# Shaping a minibinder for a Nudix hydrolase domain

The target is a Nudix hydrolase domain-containing protein from the bacterial candidate phyla.

Target sequence: MIYRFCSLCSAELAENKEGNLGCTRCSFVNYRNPRPTATALVLHNNKLLLTKRAREPFKNWWDLPGGFLHRNETPDVGALRELKEETGLDIKIIKQFGIYTGTYPSDTEPFDIISIVYVAESPTANLGAYDDVCESRWFSKQEIPSEIAFDSNQTIIKDFLKVWN

Starting design: MRIRVRNAEEILRVVRGLVEEVKRKRLKIALSITFYLERPLSPEEYEELKRRAKRIADEAGVKNSVSVYKIGSKRVMLMLAAKSQ

The predicted pose of the binder on its target:
């Protein structure tokens, strides 16, 4: 919806044969590149941090902490920032776990994402009193809920469970 | 997982099969399927698909197990997440 009109001349955009949105009047093209995100598998005392979503899509489902990158922000920096903002935790990144693709669903304007995923450790479990997320909680491997938001996160957790001792 | 389908009824058939298997085997699982349609769904058809998929899961007693999302004009994402018990 937001990308239906050309940002240069306001004419309509139309899908071209490559699947991009080309302007019907000028040479502008919206390439609909996937949006980059950073995601963290945060551990403390062998428990994984999940955050409960406060709004749609997937309201009340469990999410992995993280978010969209800022301009000129590397994914590792973005993961640290998002964790601090969402939970108050100062985490230490241990390694890059992988890179995953997904789709952020919407009734009006769905878009694709690419998620750079890190394994990280928190020296503390204190989640603070933050009102910017519905709930954050530590889960043992056996407690991991089935209601995991987004297909990318379900895949990430499925893969992590295979290597989580 | 990606599946080509002709229409919304074929999506609902998959939903019914998955939900019944989850119930029968008491599975604790999460998965996603992307369906590729031959033609776009109208907004009304999409909303009806969402309602019918939810009803199938509810009637089978698999609470909060199915979500259906539009992810493109001809792409629909089904997410299934089933609790134990």
């Amino acid at each position: 919806m937001i990308y239906r009109f050309c940002s240069l001349c306001s004419a309509e955009l139309a899908e071209n044969k490559e699947g991009n949105l080309g302007c019907t009047r000028c040479s502008f093209v919206n390439y609909r590149n996937p949006r980059p995100t950073a995601t963290a598998l945060v551990l403390h005392n062998n428990k994984l941090l999940l955050t409960k979503r406060a709004r749609e899509p997937f309201k009340n489902w469990w999410d992995l902490p993280g978010g969209f990158l800022h301009r000129n922000e590397t994914p590792d920096v973005g993961a640290l920032r998002e964790l601090k903002e969402e939970t108050g935790l100062d985490i230490k990144i241990i390694k890059q776990f992988g890179i995953y693709t997904g789709t952020y669903p919407s009734d009006t304007e769905p878009f694709d994402i690419i998620s750079i995923v890190y394994v990280a450790e928190s020296p503390t479990a204190n989640l603070g009193a933050y009102d910017d997320v519905c709930e954050s909680r530590w889960f043992s491997k056996q407690e991991i809920p089935s209601e995991i938001a987004f297909d990318s996160n379900q895949t990430i957790i499925k893969d992590f469970l295979k290597v989580w001792n | 997982m990606r599946i080509r389908v002709r229409n919304a009824e074929e999506i609902l058939r998959v939903v019914r099969g998955l939900v019944e298997e989850v119930k029968r085997k008491r599975l604790k699982i999460a998965l996603s399927i992307t369906f590729y349609l031959e033609r776009p769904l109208s907004p009304e058809e999409y909303e009806e698909l969402k309602r019918r998929a939810k009803r199938i899961a509810d009637e089978a007693g698999v609470k909060n197990s199915v979500s259906v999302y539009k992810i493109g004009s001809k792409r629909v994402m089904l997410m299934l997440a089933a609790k134990s018990q």

The starting design is an 85-residue minibinder of helices and strands, with no reliable placement on the target. Every structure and outcome here is computed, and nothing has been measured. Each mutant is made from the best design so far and compared with it. Swaps always name binder residues.

## 1. Ser32Leu and Met77Gln

Ser32 lies on strand 2 and Met77 on strand 4, neither with a defined partner yet. The pair is predicted to be helpful and is kept. The binder now settles, with Leu32 against target Phe58, Phe150, Asp151 and Gln154, and Gln77 grazing Phe58, Pro105 and Asp151. Leucine plausibly suits this aromatic patch, though either swap could contribute.

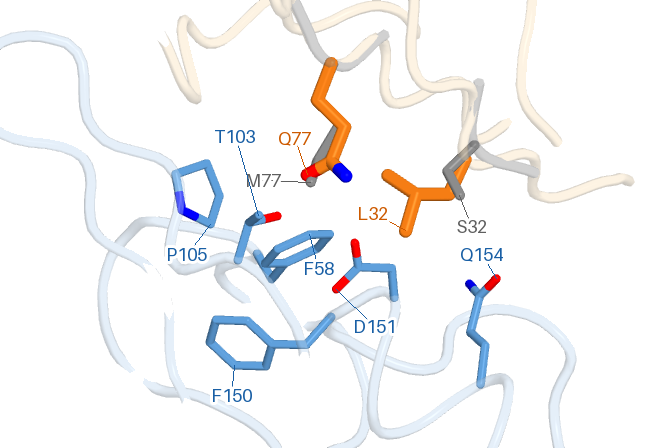
Ser32Leu and Met77Gln near target Phe58, Phe150, Asp151 and Gln154, the old binder overlaid on the new pose, with old side chains gray, new ones orange and target residues blue. Throughout, dashed lines are the polar contacts of just the one model drawn; the text counts only contacts that most of the models share.

## 2. Lys70His and Gly72Leu

On strand 3, Lys70 brushes target Pro105, Ser106, Asp107 and Pro110, while Gly72 just reaches Pro110. These swaps are predicted to be very harmful. The binder loses its defined position, perhaps through losing positive charge near target Asp107 or adding bulk at the glycine.

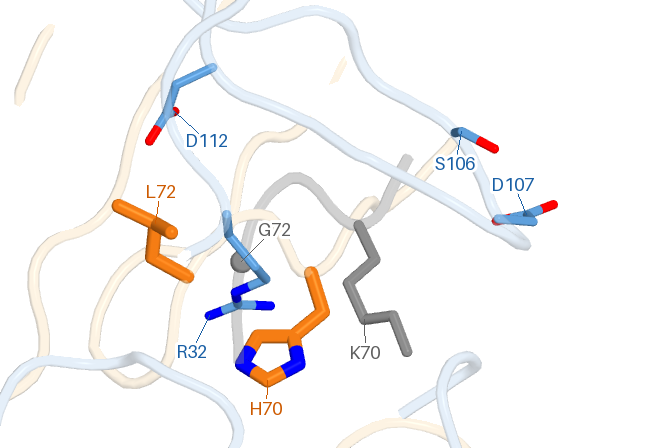
Lys70His and Gly72Leu with target Ser106, Asp107 and Asp112.

## 3. Ile71Val

Ile71, also on strand 3, rests against target Thr103 and Pro105. Trimming it by a methyl group is predicted to be helpful, and valine stays. It keeps the same partners, so the contacts do not explain the gain, although the smaller side chain may fit more comfortably.

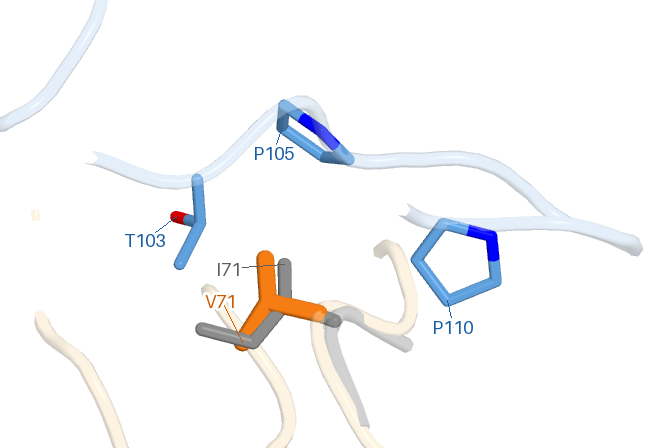
Ile71Val with target Thr103, Pro105 and Pro110.

## 4. Ala81Val

Ala81 on strand 4 lies against target Trp61. Valine here is predicted to be very harmful, and no dependable pose remains. There is probably little room beside the indole ring for more than a methyl group.

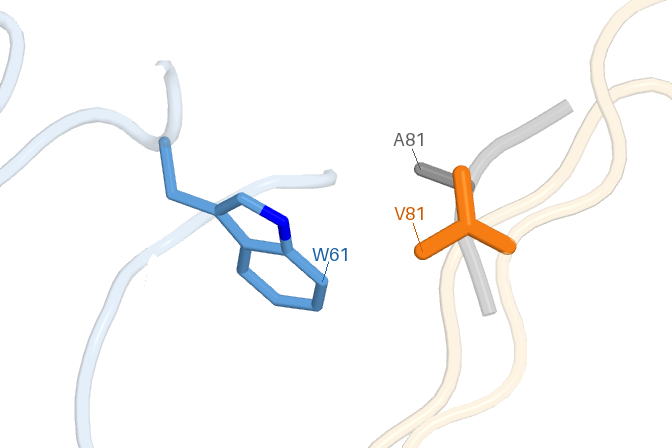
Ala81Val beside target Trp61.

## 5. Met79Pro

Met79, on the same strand, nestles against target Phe58, Trp61 and Pro105. The prediction for proline is strongly harmful, with the binder's placement becoming uncertain. Proline lacks both methionine's reach and the backbone NH used in strand pairing, so packing and fold may both suffer.

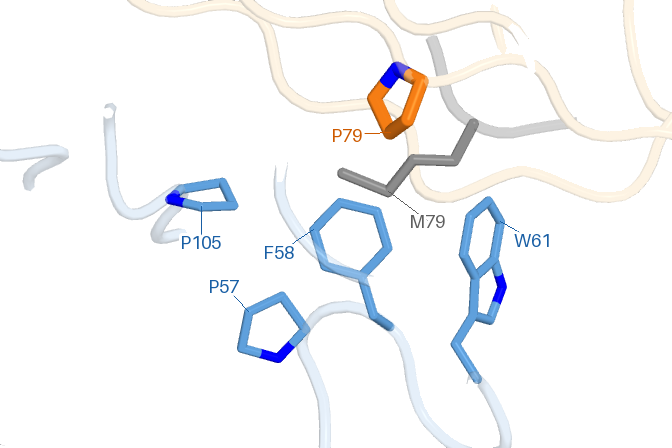
Met79Pro with target Pro57, Phe58, Trp61 and Pro105.

## 6. Ser73Pro and Ala81Glu

Ser73 is a loop residue without a steady partner, and Ala81 touches target Trp61. Together the swaps are predicted to be very harmful. Glu81 packs against Trp61 and hydrogen-bonds to it, Pro73 skims target Glu15, and binder Arg75 gains a hydrogen bond to target Thr103. However, binder Tyr69 loses target Glu56 and Pro57, and binder Tyr46 loses its packing with target Asp107. The new bonds seem to come at the cost of the wider fit.

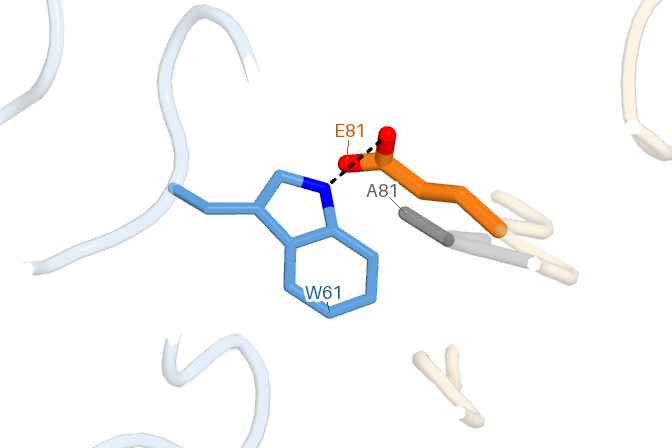
Ala81Glu beside target Trp61.

## 7. Ser73Asp and Ala81Glu

The unengaged Ser73 now becomes aspartate, while glutamate again replaces the alanine against target Trp61. This mutant, too, is predicted to be very harmful. Glu81 still hydrogen-bonds to Trp61 but sits near target Glu147, Asp73 approaches target Glu15, and binder Met79 slips off target Pro105. Repulsion between acids is a likely cost, and every larger residue tried at 81 has accompanied a large loss.

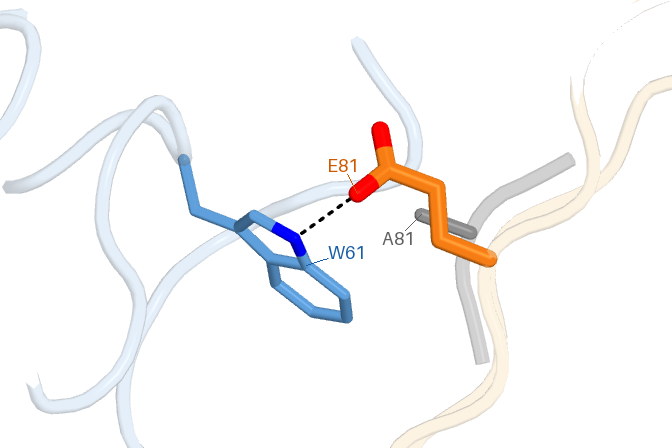
Ala81Glu with target Trp61.

## 8. Gln77Arg

Gln77 lightly touches target Phe58, Thr103, Pro105 and Asp151. Arginine is predicted to be severely harmful, leaving no trustworthy pose. Despite the nearby acid, this spot may be too confined for a long, charged side chain.

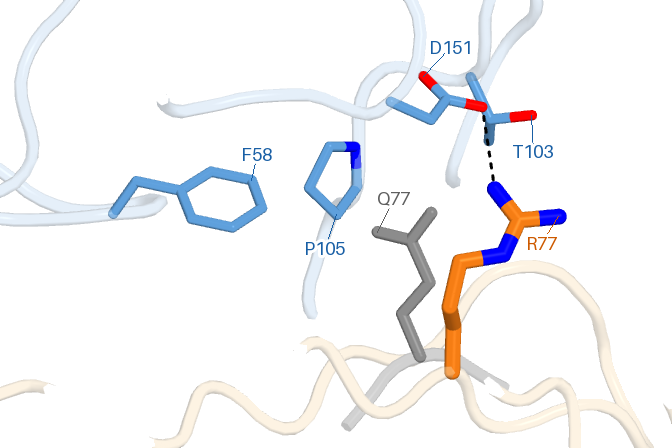
Gln77Arg among target Phe58, Thr103, Pro105 and Asp151.

## 9. Ala30Ser and Val68Leu

Ala30 on strand 2 fits against target Trp61, Ser146 and Glu147, and Val68 on strand 3 grazes target Asp107. The combination is predicted to be harmful. Ser30 hydrogen-bonds to Ser146, including its backbone, but no longer packs against Trp61, while Leu68 still only grazes Asp107. Polar bonds may be a poor trade for that ring contact, though the leucine could share the blame.

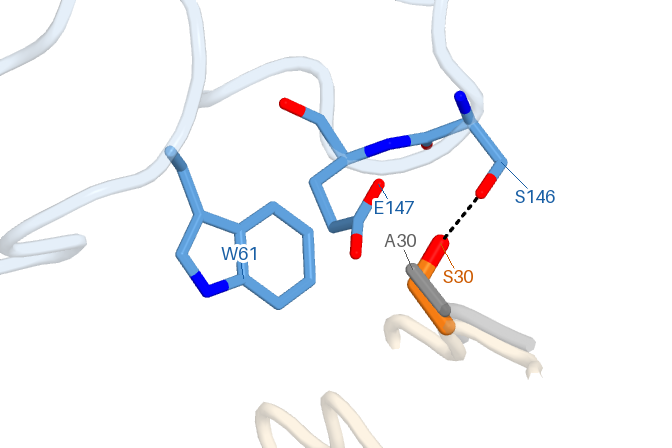
Ala30Ser with target Trp61, Ser146 and Glu147.

## 10. Ser67Asn

Ser67 on strand 3 makes no lasting contact with the target. Asparagine is predicted to be helpful and is carried forward. It just reaches target Glu56, and binder Tyr69 now packs against that glutamate, so the benefit may come through better seating of the tyrosine.

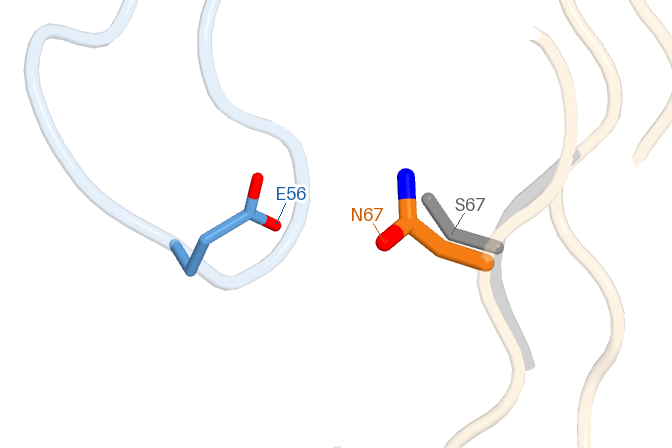
Ser67Asn near target Glu56.

## 11. Leu41Phe and Lys70Arg

Leu41 sits in a loop with no steady target contact. Lys70 by now shares a backbone hydrogen bond with target Ser106 and lies against Pro110. A very harmful effect is predicted for the pair. Yet Arg70 keeps both interactions, Phe41 stays unengaged, and binder Lys83 gains a salt bridge to target Glu147. The contacts leave this loss unexplained.

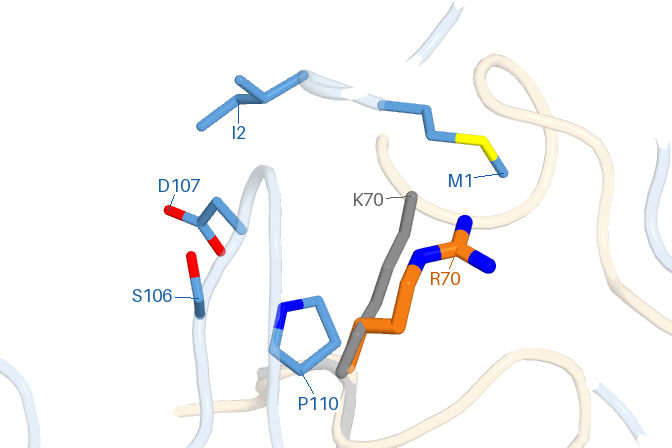
Lys70Arg with target Ser106, Asp107 and Pro110.

## 12. Ala30Leu and Pro43Tyr

Ala30 meets target Trp61, Ser146 and Glu147, whereas Pro43 on helix 2 has no regular partner. These swaps are predicted to be very harmful, and the binder no longer docks convincingly. Leucine may overfill a site suited to alanine, or replacing the proline may disturb the helix.

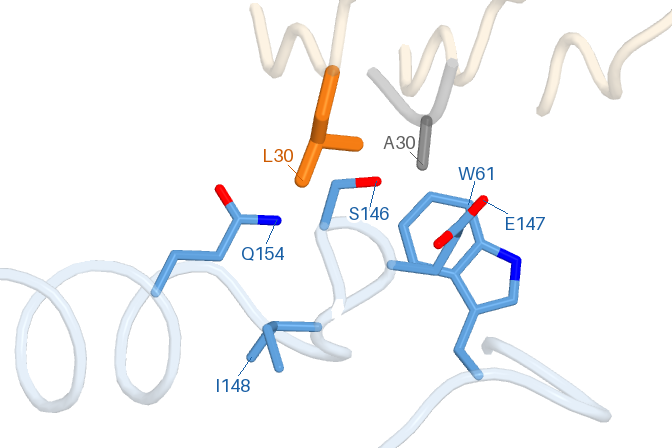
Ala30Leu with target Trp61, Ser146, Glu147 and Ile148.

## 13. Tyr46Arg and Ser84Ala

Tyr46 on helix 2 packs against target Asp107 and hydrogen-bonds to it. Ser84, in a loop, has no steady contact. This mutant is predicted to be helpful and becomes the best design so far. Arg46 forms a salt bridge with Asp107, which binder Lys50 gives up, and Ala84 remains unengaged. Binder Lys28 pairs with target Glu147, while Leu32 leaves target Asp151 and packs against Trp61 and Phe150. Better charge pairing and aromatic packing are likely reasons, though neither swap is tested alone.

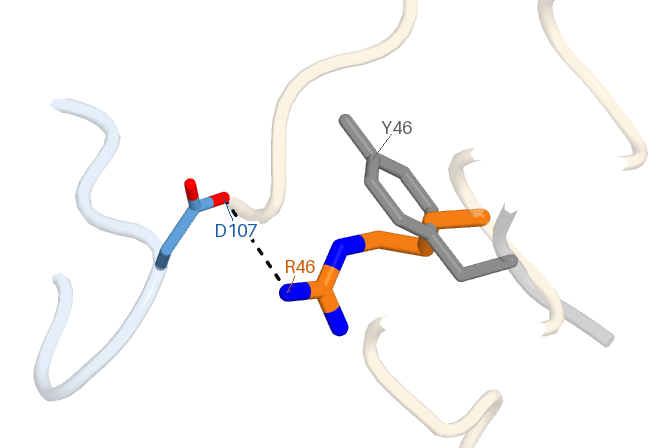
Tyr46Arg at target Asp107, with the old binder overlaid on the new pose.

## 14. Gly17Arg

Gly17 on helix 1 has no steady contact with the target. Arginine is predicted to be harmless but brings no clear gain, so glycine stays. The new side chain also finds no partner, which probably explains the indifference.

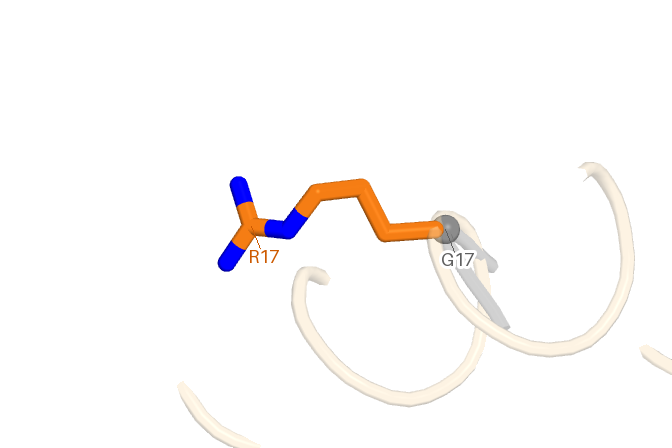
Gly17Arg, with no target residue close enough to draw.

## 15. Lys70Glu and Met79Leu

Lys70 holds target Ser106 through its backbone and touches Pro110, while Met79 lies against target Phe58 and Trp61. Changing both is predicted to be very harmful, and the pose becomes unreliable. Glutamate may be repelled by target Asp107, and branched leucine may fit the rings less well than flexible methionine.

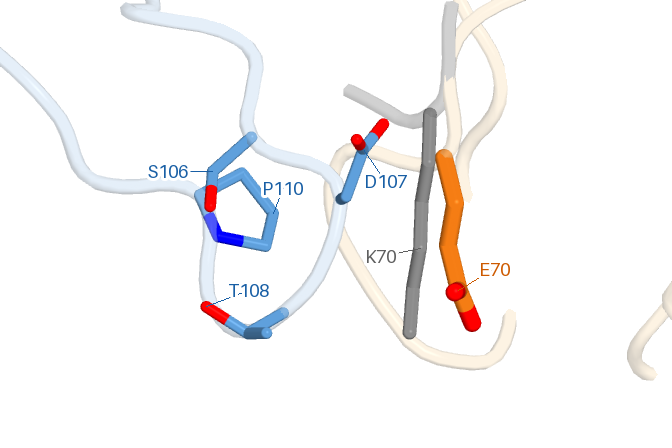
Lys70Glu with target Ser106, Asp107, Thr108 and Pro110.

## 16. Arg2Lys and Leu32Ser

Arg2 on strand 1 has no steady partner, while Leu32 presses against target Phe58, Trp61, Phe150 and Gln154. The pair is predicted to be harmful. Lys2 stays unengaged, and the binder shifts, with Ser32 touching target Asp151 and forming a backbone hydrogen bond to Gln154. Binder Ser65 picks up target Trp61 and Glu147, but Ala30 loses both and the Lys28 salt bridge breaks. This suggests that leucine anchors the pose, although the Arg2 swap cannot be ruled out as a cause.

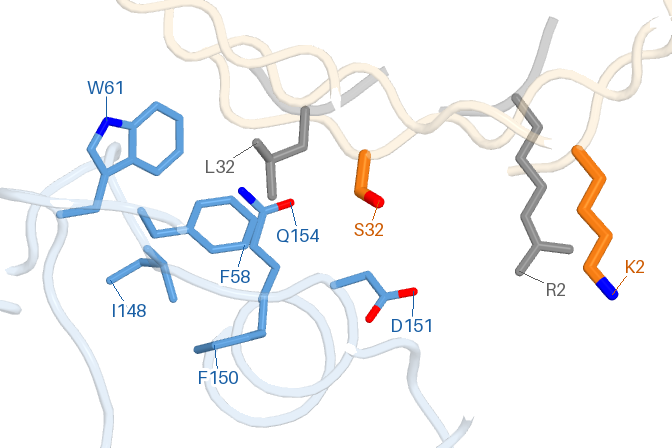
Leu32Ser and Arg2Lys, with target Phe58, Trp61, Phe150, Asp151 and Gln154.

## The final design and what the target wants

The best design overall is mutant 13, carrying Ser32Leu, Tyr46Arg, Ser67Asn, Ile71Val, Met77Gln and Ser84Ala. It is predicted to be far better than the start, with a confidently modelled interface.

Final design: MRIRVRNAEEILRVVRGLVEEVKRKRLKIALLITFYLERPLSPEEREELKRRAKRIADEAGVKNSVNVYKVGSKRVQLMLAAKAQ

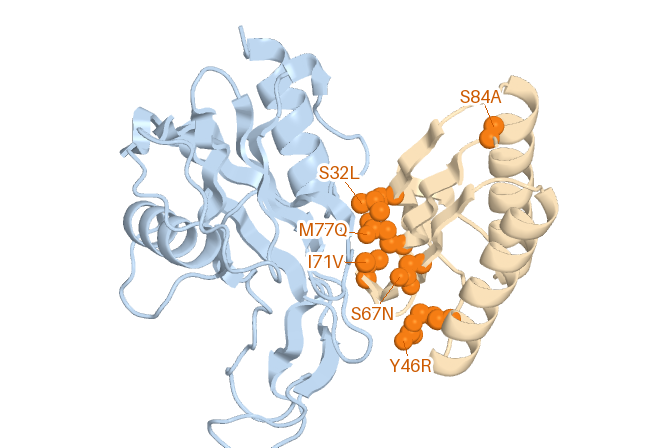
The final complex, with the target pale blue, the binder pale orange and side chains that differ from the start as orange spheres.

The predictions favor nonpolar side chains of the right size on the target's aromatic patch: binder Leu32 against Phe58, Trp61 and Phe150, Met79 against Phe58 and Trp61, and a small Ala30 beside Trp61.

On strand 3, they favor Tyr69 lying across target Pro57, Phe58 and Pro105, with hydrogen bonds to Glu56 and the Phe58 backbone, and Asn67 nearby. Compact Val71 suits target Thr103 and Pro105. Lys70 pairs with the target's Ser106 backbone and is best retained, though it was never changed alone. Around this core, positive charges complement the target's acids, with binder Arg46 at Asp107 and Lys28 at Glu147.

The predictions argue against anything larger than alanine at binder position 81, proline at 79 and arginine at 77. Less certainly, since these swaps came in pairs, they disfavor acids near the target's own acids, bulk at 30, and trading aromatic packing at 30 or 32 for hydrogen bonds.